# Nanobody design against ribosomal protein L23

The target is the 50S ribosomal protein L23 from an unclassified Candidatus Omnitrophota (the sequence may be one domain of it), and the binder is a nanobody.

Target sequence: MLEPDRKYLFHVARNANKIEIKKAIEEIYNVKVEAINTSIVNGKLKRVRQELGRTAPWKKAVVTLKEGQKIEVT

Starting nanobody sequence: EVQLVESGGGLVQPGGSLRLSCTTSTSILDNYVMGWYRQAPGKQRELVASIYILDIADYADSMKGRFTISRDNARNTVFLEMNNLTTEDTAVYYCNARRVGRNVPRENYWGQGTQVTVSS

In silico complex, binder last:
């Protein structure tokens, strides 16, 4: 997790919207979220039963915290 | 009050895969952050991955790309899929449940652990 700009990366459900993600993150870490940017990450190619397949797609959420906010790691 | 039971550990060769399960005694996945931690001999317990509602998941940097946490709310179960295992992944793996919310009492439960051993 990189946080030089108060940004933190999470995996989320593909159908999660930004409002829901914000509420959940604020609840988990007791922080205030300024912005959320999401994108879909396609699955990787891998062998499944000796055939090529893809792992499931997932949604990446980059969460920006309000100034002075920090997610404690300990 | 809440009991967590891990399973799926065992002996596996390097490069192999295991899937750990953690079943809770009651339906808690919508109110708790579920986590997998591990502790190797002589080391501190460390977070491997955690998951909450909306499948919001956080992974320790060292596990990136090899481990996947998921949940099945209908079966009160959280999973850790571990791929491409190395001897450095040998540890006791613990399931954890931590209550979240601004105005709720802290609750933090641990399972008894399941041994994972990666060895030829």
């Amino acid at each position: 997790m990189l946080e030089p700009d108060r940004k933190y990366l999470f995996h989320v459900a593909r159908n999660a919207n930004k409002i829901e993600i914000k509420k959940a993150i604020e609840e988990i870490y007791n922080v205030k979220v300024e912005a959320i940017n999401t994108s879909i990450v396609n699955g990787k190619l891998k062998r499944v039963r000796q055939e090529l397949g893809r792992t499931a797609p997932w949604k990446k959420a980059v969460v920006t915290l309000k100034e002075g906010q920090k997610i404690e790691v300990t | 009050e809440v009991q967590l039971v891990e399973s799926g550990g065992g002996l596996v060769q390097p490069g192999g895969s295991l899937r750990l399960s953690c079943t809770t005694s009651t339906s808690i996945l919508d109110n708790y952050v579920m986590g997998w931690y591990r502790q190797a001999p002589g080391k501190q317990r460390e977070l491997v991955a955690s998951i909450y509602i909306l499948d919001i998941a956080d992974y320790a940097d060292s596990m990136k790309g090899r481990f996947t946490i998921s949940r099945d709310n209908a079966r009160n179960t959280v999973f850790l899929e571990m791929n491409n295992l190395t001897t450095e992944d040998t540890a006791v793996y613990y399931c954890n449940a931590r209550r979240v919310g601004r105005n709720v009492p802290r609750e933090n439960y641990w399972g008894q652990g399941t041994q994972v051993t990666v060895s030829s």

No binding was measured for anything on this page: the structures and the effects of mutations are all computed predictions. Residues are numbered sequentially along each chain as shown.

## CDR2 at the helix and the strand

The first design carried I53F. I53 sits in CDR2 of the nanobody, where its side chain packed against A24 on a target helix. The mutation exchanged a branched aliphatic side chain for a larger, flat aromatic one.

Predicted affinity fell far below that of the starting design, which therefore remained the working design. The model gave no reliable placement for F53, so its new contacts can't be read. A likely reason is size: the aromatic ring may need more room than there is beside A24.

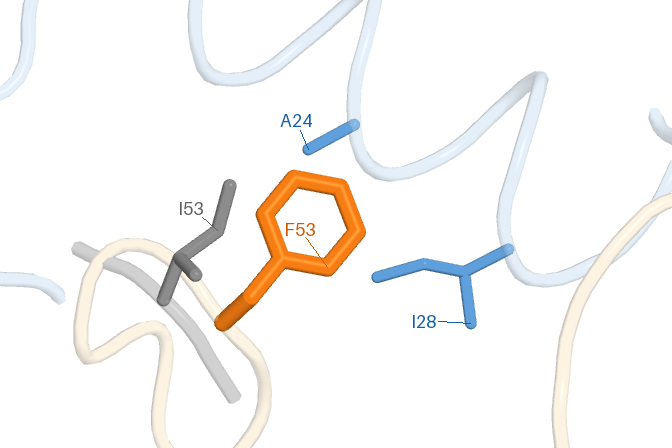
I53F in close-up, with the old side chain in gray, the new one in orange and target residues A24 and I28 in blue. These views use one predicted model apiece and draw its polar contacts as dashes; the text follows the consensus of the predictions, so the two can differ.

The next design changed the far end of CDR2 with D58M. D58 lay against F10, a residue of a target strand, so a charged side chain was facing an aromatic one. Methionine is uncharged, flexible and apolar.

In the D58M variant, recognition of the target was predicted to be better, and the mutation was carried forward into the working design. M58 still packed on F10, so the partner was the same and only the chemistry had changed. The gain probably reflects an apolar side chain suiting F10 better than a negatively charged one.

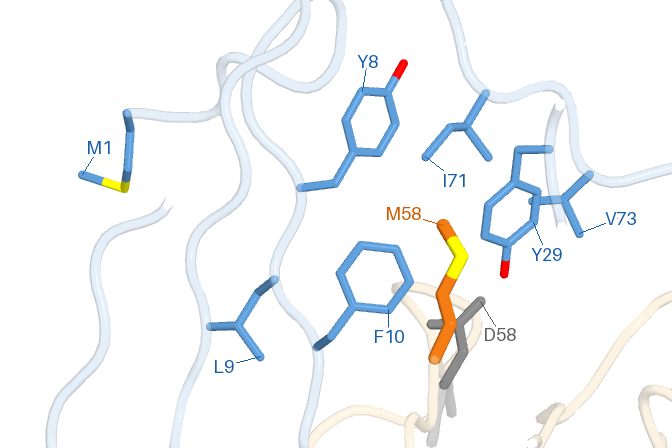
D58M in close-up, with target residues F10, I71 and V73 among those drawn.

## CDR3 and its CDR2 neighbors

G101A moved the work to CDR3. G101 had no steady contact with the target, and the mutation added only a methyl group.

Comparing predicted binding of the G101A variant with that of the working design gave approximate parity, and the mutation was not kept. A101 made no steady contact with the target either. The small, uncharged methyl group probably reached nothing that could change the interaction.

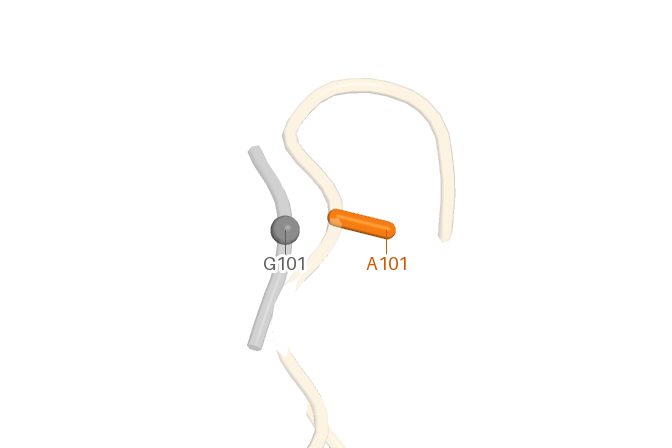
G101A in close-up, where no target residue is close enough to be drawn.

The following design combined A57P + R102F. In CDR2, A57 formed a backbone-to-backbone hydrogen bond with H11 on the target strand. In CDR3, R102 made a hydrogen bond to the target's N30. The pair put a conformationally restricted residue at the first position and an apolar aromatic one at the second.

If A57P + R102F were made, binding to the target would probably be badly compromised, and the working design was left unchanged. Neither new residue had a trustworthy placement. Proline may have disturbed the backbone pairing with H11, and phenylalanine can't replace arginine's polar side-chain interactions, but this design doesn't show how much either mutation contributed.

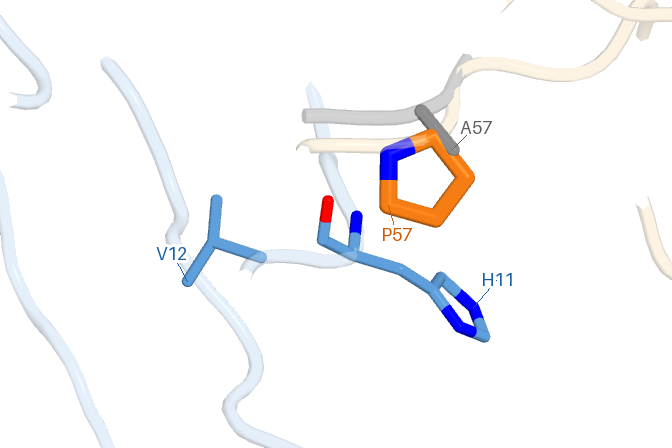
A57P in close-up, with the variant laid onto the earlier design's pose and target residues H11 and V12 drawn.

I56W went back to the middle of CDR2. I56 packed on F10 and V12, two apolar residues of the target strand. Tryptophan is also largely apolar, but much bulkier than isoleucine.

For I56W, predicted target affinity was far lower than that of the working design, so I56 stayed. No dependable position was found for W56. Since both residues can make apolar contacts, the extra bulk is the likelier problem, although the uncertain pose leaves this unproven.

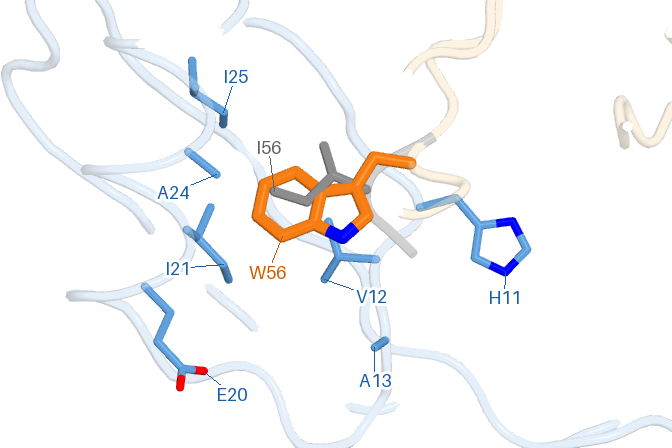
I56W in close-up, with target residues V12, I21 and I25 among those drawn.

One position earlier, D55G removed a side chain altogether. D55 had packed on the target's A13, in the loop that follows the strand.

D55G was expected to weaken binding, and the working design kept D55. G55 made only slight contact with H11, V12 and A13, while the neighboring L54 lost its packing on A16. Glycine has no side chain with which to fill the space, and it can make a loop more flexible; either could have contributed to the predicted loss.

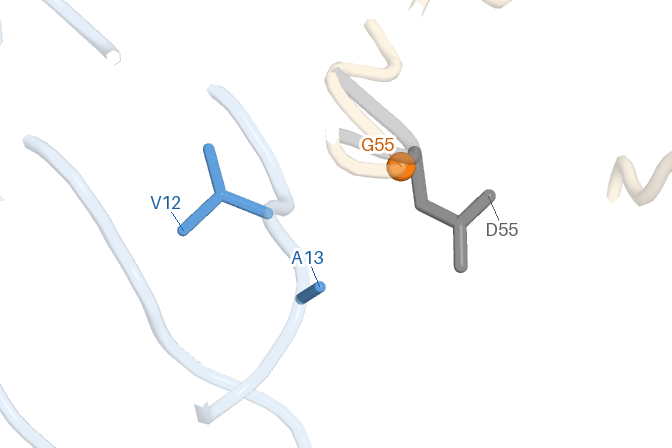
D55G in close-up, with target residues V12 and A13 drawn.

## CDR1 and CDR3 over the E27 helix

V33L + V100M changed two residues facing the same target helix. V33 in CDR1 packed on I28, and V100 in CDR3 packed on both E27 and I28. Both mutations kept the side chain apolar while making it longer.

The predicted affinity of V33L + V100M improved on that of the working design, and both mutations were carried forward. L33 still packed on I28, and M100 on E27 and I28. Y52 also gained packing on E27, and the backbone of G101 now made a hydrogen bond to E27. Longer apolar side chains may cover this part of the helix more fully, but the two were only tested together, so the gain can't be assigned to either.

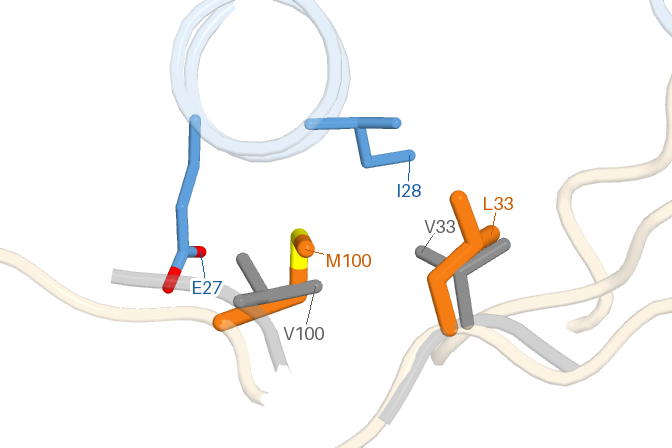
V33L + V100M in close-up, with target residues E27 and I28 drawn.

G101K returned to the CDR3 position next to M100. In the updated working design, the backbone of G101 made a hydrogen bond to E27, but glycine had no side chain to offer. Lysine brought a long, positively charged one.

In the G101K variant, predicted recognition of the target was better again, and K101 joined the working design. K101 packed on E27 and I28 and formed a salt bridge with E27. Elsewhere, L33 gained packing on Y29, I56 gained packing on I21, and the Y37 side chain made a hydrogen bond to the backbone of V73. In exchange, Y52 lost its packing on E27, and M100 lost its packing on both E27 and I28. The opposite charges of lysine and glutamate are the most direct explanation for the gain, and they fit the lack of effect from the uncharged alanine tried earlier.

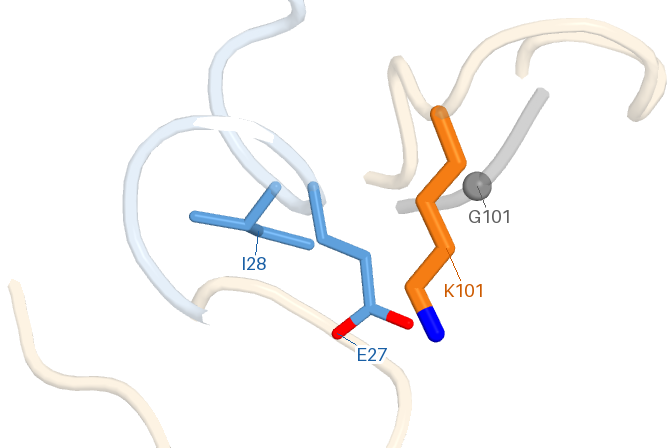
G101K in close-up, with the old binder laid onto the new pose and target residues E27 and I28 drawn.

The next design paired L33Y + R106H. L33 packed on I28 and Y29 of the target helix, whereas R106, in CDR3, had no steady contact with the target. The first mutation introduced a polar aromatic side chain in CDR1, and the second replaced arginine with histidine.

Predicted binding of the L33Y + R106H variant showed a large loss relative to the working design, so neither mutation was kept. Y33 nevertheless packed on I28 and Y29 and even added a hydrogen bond to Y29, while H106 still made no steady contact. R98 gained a hydrogen bond to T74, but Y37 lost the one to the backbone of V73, and I56 lost its packing on I21 and I25. The direct contacts at position 33 don't explain the size of the drop, and this pair alone can't show which mutation was responsible.

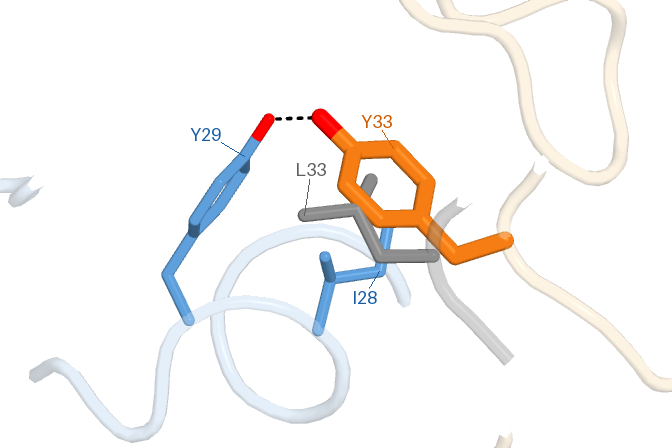
L33Y in close-up, with target residues I28 and Y29 drawn.

## The CDR2 loop

L54E placed a negative charge in CDR2. L54 made a backbone-to-backbone hydrogen bond with A13, and its side chain packed on A16 and E20 of the target.

If L54E were made, binding would probably be severely compromised, and L54 was retained. The model offered no reliable contacts for E54. The new side chain would bring a negative charge toward E20, itself negative, and would give up leucine's apolar packing; both are plausible reasons for the loss.

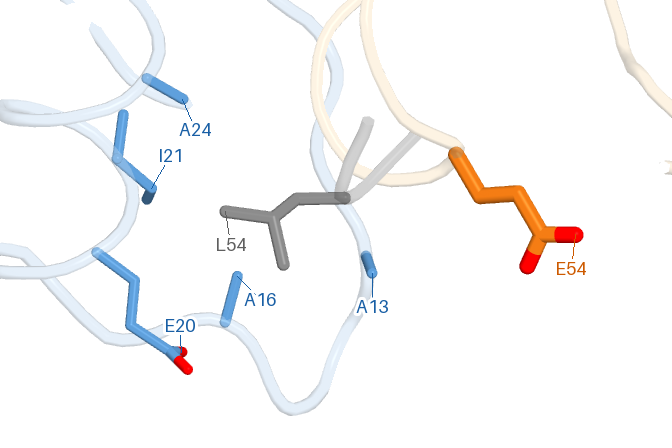
L54E in close-up, with the variant laid onto the earlier design's pose and target residues A13, A16 and E20 among those drawn.

Y52Q altered a residue that lay across the target helix. Y52 packed on A24 and I28 and made a hydrogen bond to E27. Glutamine is polar too, but has no aromatic ring.

The predicted affinity of Y52Q was far lower than that of the working design, which went forward unchanged. Q52 had no trustworthy placement. Glutamine can still form hydrogen bonds, so the likelier cost is the loss of the broad aromatic surface that had packed on A24 and I28.

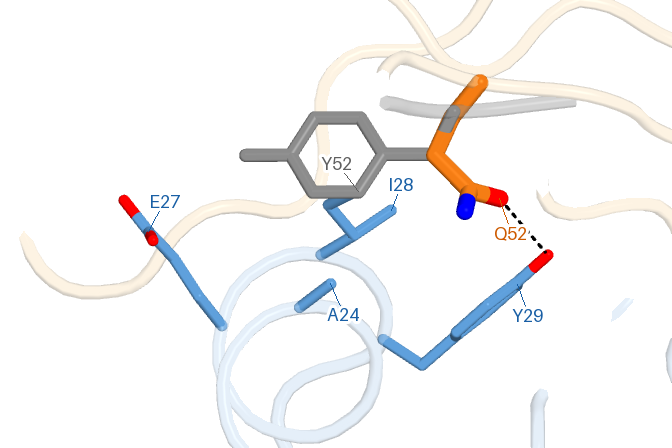
Y52Q in close-up, with target residues A24, E27 and I28 among those drawn.

M58W revisited the CDR2 position facing the strand. In the working design, M58 packed on F10 and I71. Tryptophan is larger and aromatic, yet still mostly apolar.

M58W was expected to leave binding about as it was, and M58 was kept. W58 held on to F10 but packed on V73 in place of I71. The Y37 hydrogen bond to the backbone of V73 was lost, as was the R98 hydrogen bond to the backbone of T74. Apolar contact with F10 seems to be compatible with either side chain here.

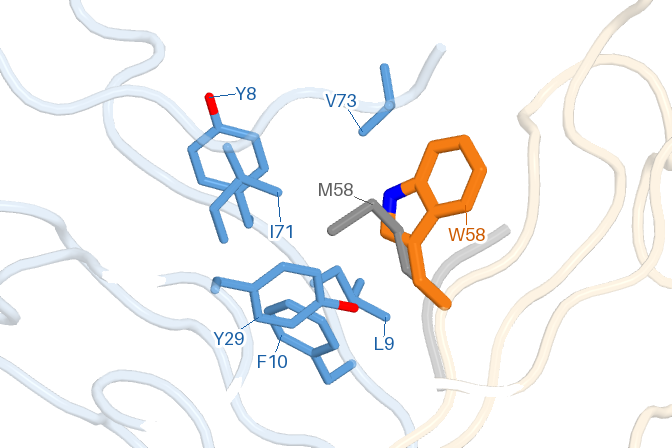
M58W in close-up, with target residues F10, I71 and V73 among those drawn.

Next to it, Y59M replaced an aromatic side chain with a flexible aliphatic one. Y59 packed on H11 of the target strand.

The computed affinity of Y59M declined from that of the working design, and Y59 stayed in place. M59 made only marginal contact with H11. The missing ring probably accounts for much of that lost contact.

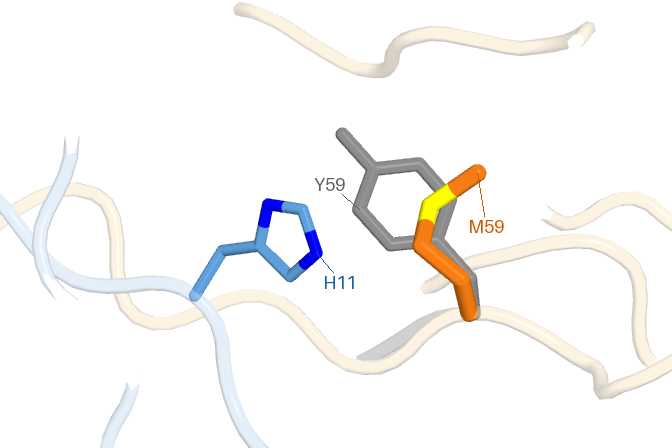
Y59M in close-up, with target residue H11 drawn.

A57W tested the backbone-pairing position on its own. A57 shared a backbone-to-backbone hydrogen bond with H11, and the mutation replaced its very small side chain with a very large one.

Recognition of the target by the A57W variant was predicted to be much poorer, so A57 was retained. There was no dependable pose for W57. Its bulk may have kept the CDR2 backbone from lying close to H11, although the contacts themselves can't confirm this.

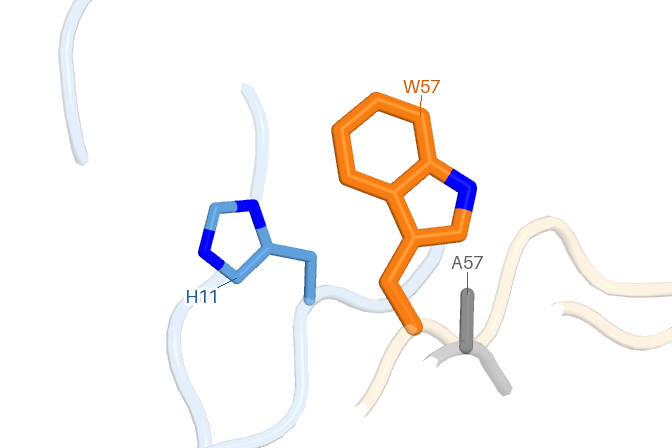
A57W in close-up, with target residue H11 drawn.

## The helix at I28 and Y29

L33F changed CDR1 alone. L33 packed on I28 and Y29, and phenylalanine kept the position apolar while adding an aromatic ring.

Binding of the L33F variant was predicted to be far weaker than that of the working design, and L33 was kept. F33 still packed on I28 and Y29, so the contacts at this position don't account for the loss. Farther away, Y37 lost its hydrogen bond to the backbone of V73, and M58 lost its packing on I71. An aromatic ring may simply be too large or too rigid here.

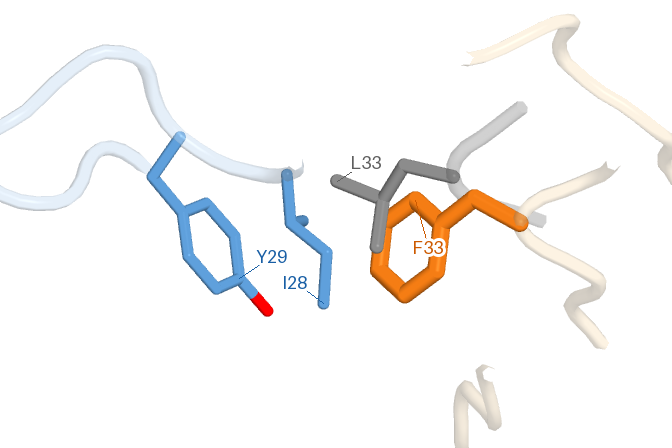
L33F in close-up, with target residues I28 and Y29 drawn.

Y52L looked again at the CDR2 residue that packed on A24 and I28 and made a hydrogen bond to E27. Leucine could keep apolar contacts, but its side chain has neither a ring nor a polar group.

If Y52L were made, binding would probably be compromised, and the working design kept Y52. L52 packed on A24, I28 and Y29, and M58 gained packing on Y8. The hydrogen bond to E27 was gone, however, and D55 no longer packed on A13. Losing tyrosine's ring and its polar group together is a reasonable explanation.

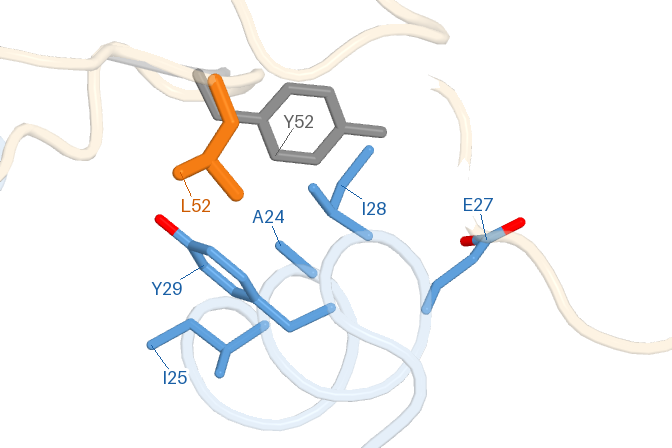
Y52L in close-up, with target residues A24, E27, I28 and Y29 among those drawn.

I56L made a subtle change in the middle of CDR2. I56 packed on F10, V12, I21 and I25, and leucine is an apolar side chain of much the same size with a different branching pattern.

I56L was predicted to have a target affinity similar to that of the working design, and I56 was kept. L56 packed on F10, V12 and I25 but not on I21. D55 also lost its packing on A13, and M58 its packing on I71. The similar size and apolar character of the two residues probably explain why binding was expected to change so little.

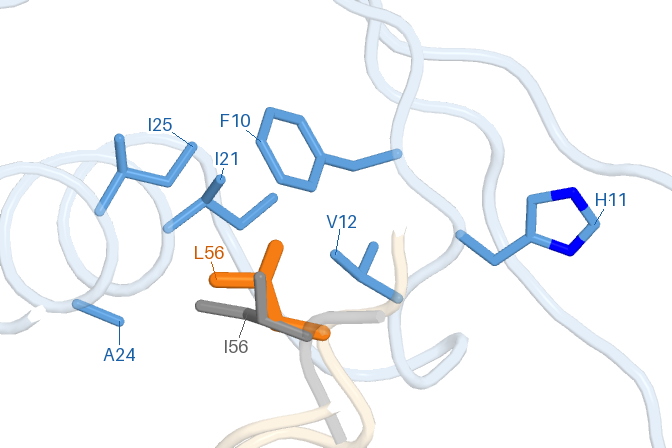
I56L in close-up, with target residues F10, V12, I21 and I25 among those drawn.

## The final design

The best design overall was the one reached with G101K. It differed from the starting nanobody by V33L, D58M, V100M and G101K, and its predicted affinity was far better than that of the start.

Final nanobody sequence: EVQLVESGGGLVQPGGSLRLSCTTSTSILDNYLMGWYRQAPGKQRELVASIYILDIAMYADSMKGRFTISRDNARNTVFLEMNNLTTEDTAVYYCNARRMKRNVPRENYWGQGTQVTVSS

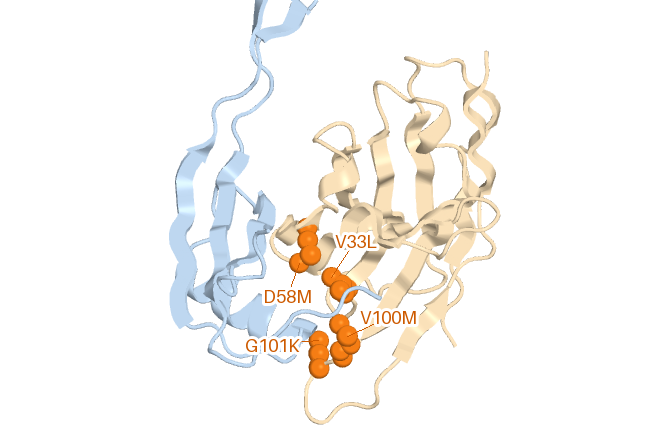
The whole final complex, with the target in pale blue, the binder in pale orange and the side chains that differ from the start as orange spheres.

## What this target wants from a binder

The predictions favor a CDR2 that lies closely along the target, with different chemistry at each position. A57 should stay small beside H11, since tryptophan was predicted to be very harmful there; proline also appeared in a poor design, but together with R102F. Position 56 needs a medium-sized aliphatic side chain for F10, V12 and the helix: isoleucine and leucine were about equal, whereas tryptophan was much worse. I53, beside A24, did not tolerate phenylalanine.

Position 54 favors apolar leucine over glutamate, near A16 and the negatively charged E20. Position 55 favors aspartate over glycine, although losing the D55 contact with A13 did not always lower predicted affinity. Position 58 favors an apolar side chain against F10, and both methionine and tryptophan served. Tyrosine was preferred at 52, where it combines a ring with a hydrogen bond to E27, and at 59, where its ring covers H11.

Over the helix, the clearest single lesson is a positive charge at 101 to meet E27; alanine, tried there earlier, had changed little. Leucine at 33 and methionine at 100 were favored as a pair, so their separate contributions remain unknown. At 33, phenylalanine alone was predicted to be much worse, and tyrosine fared badly alongside R106H, which argues for caution with aromatic residues there even when the local contacts look sound.

The main things to avoid are therefore oversized side chains at 53, 56 and 57, a negative charge at 54, and the loss of the aromatic rings at 52 and 59.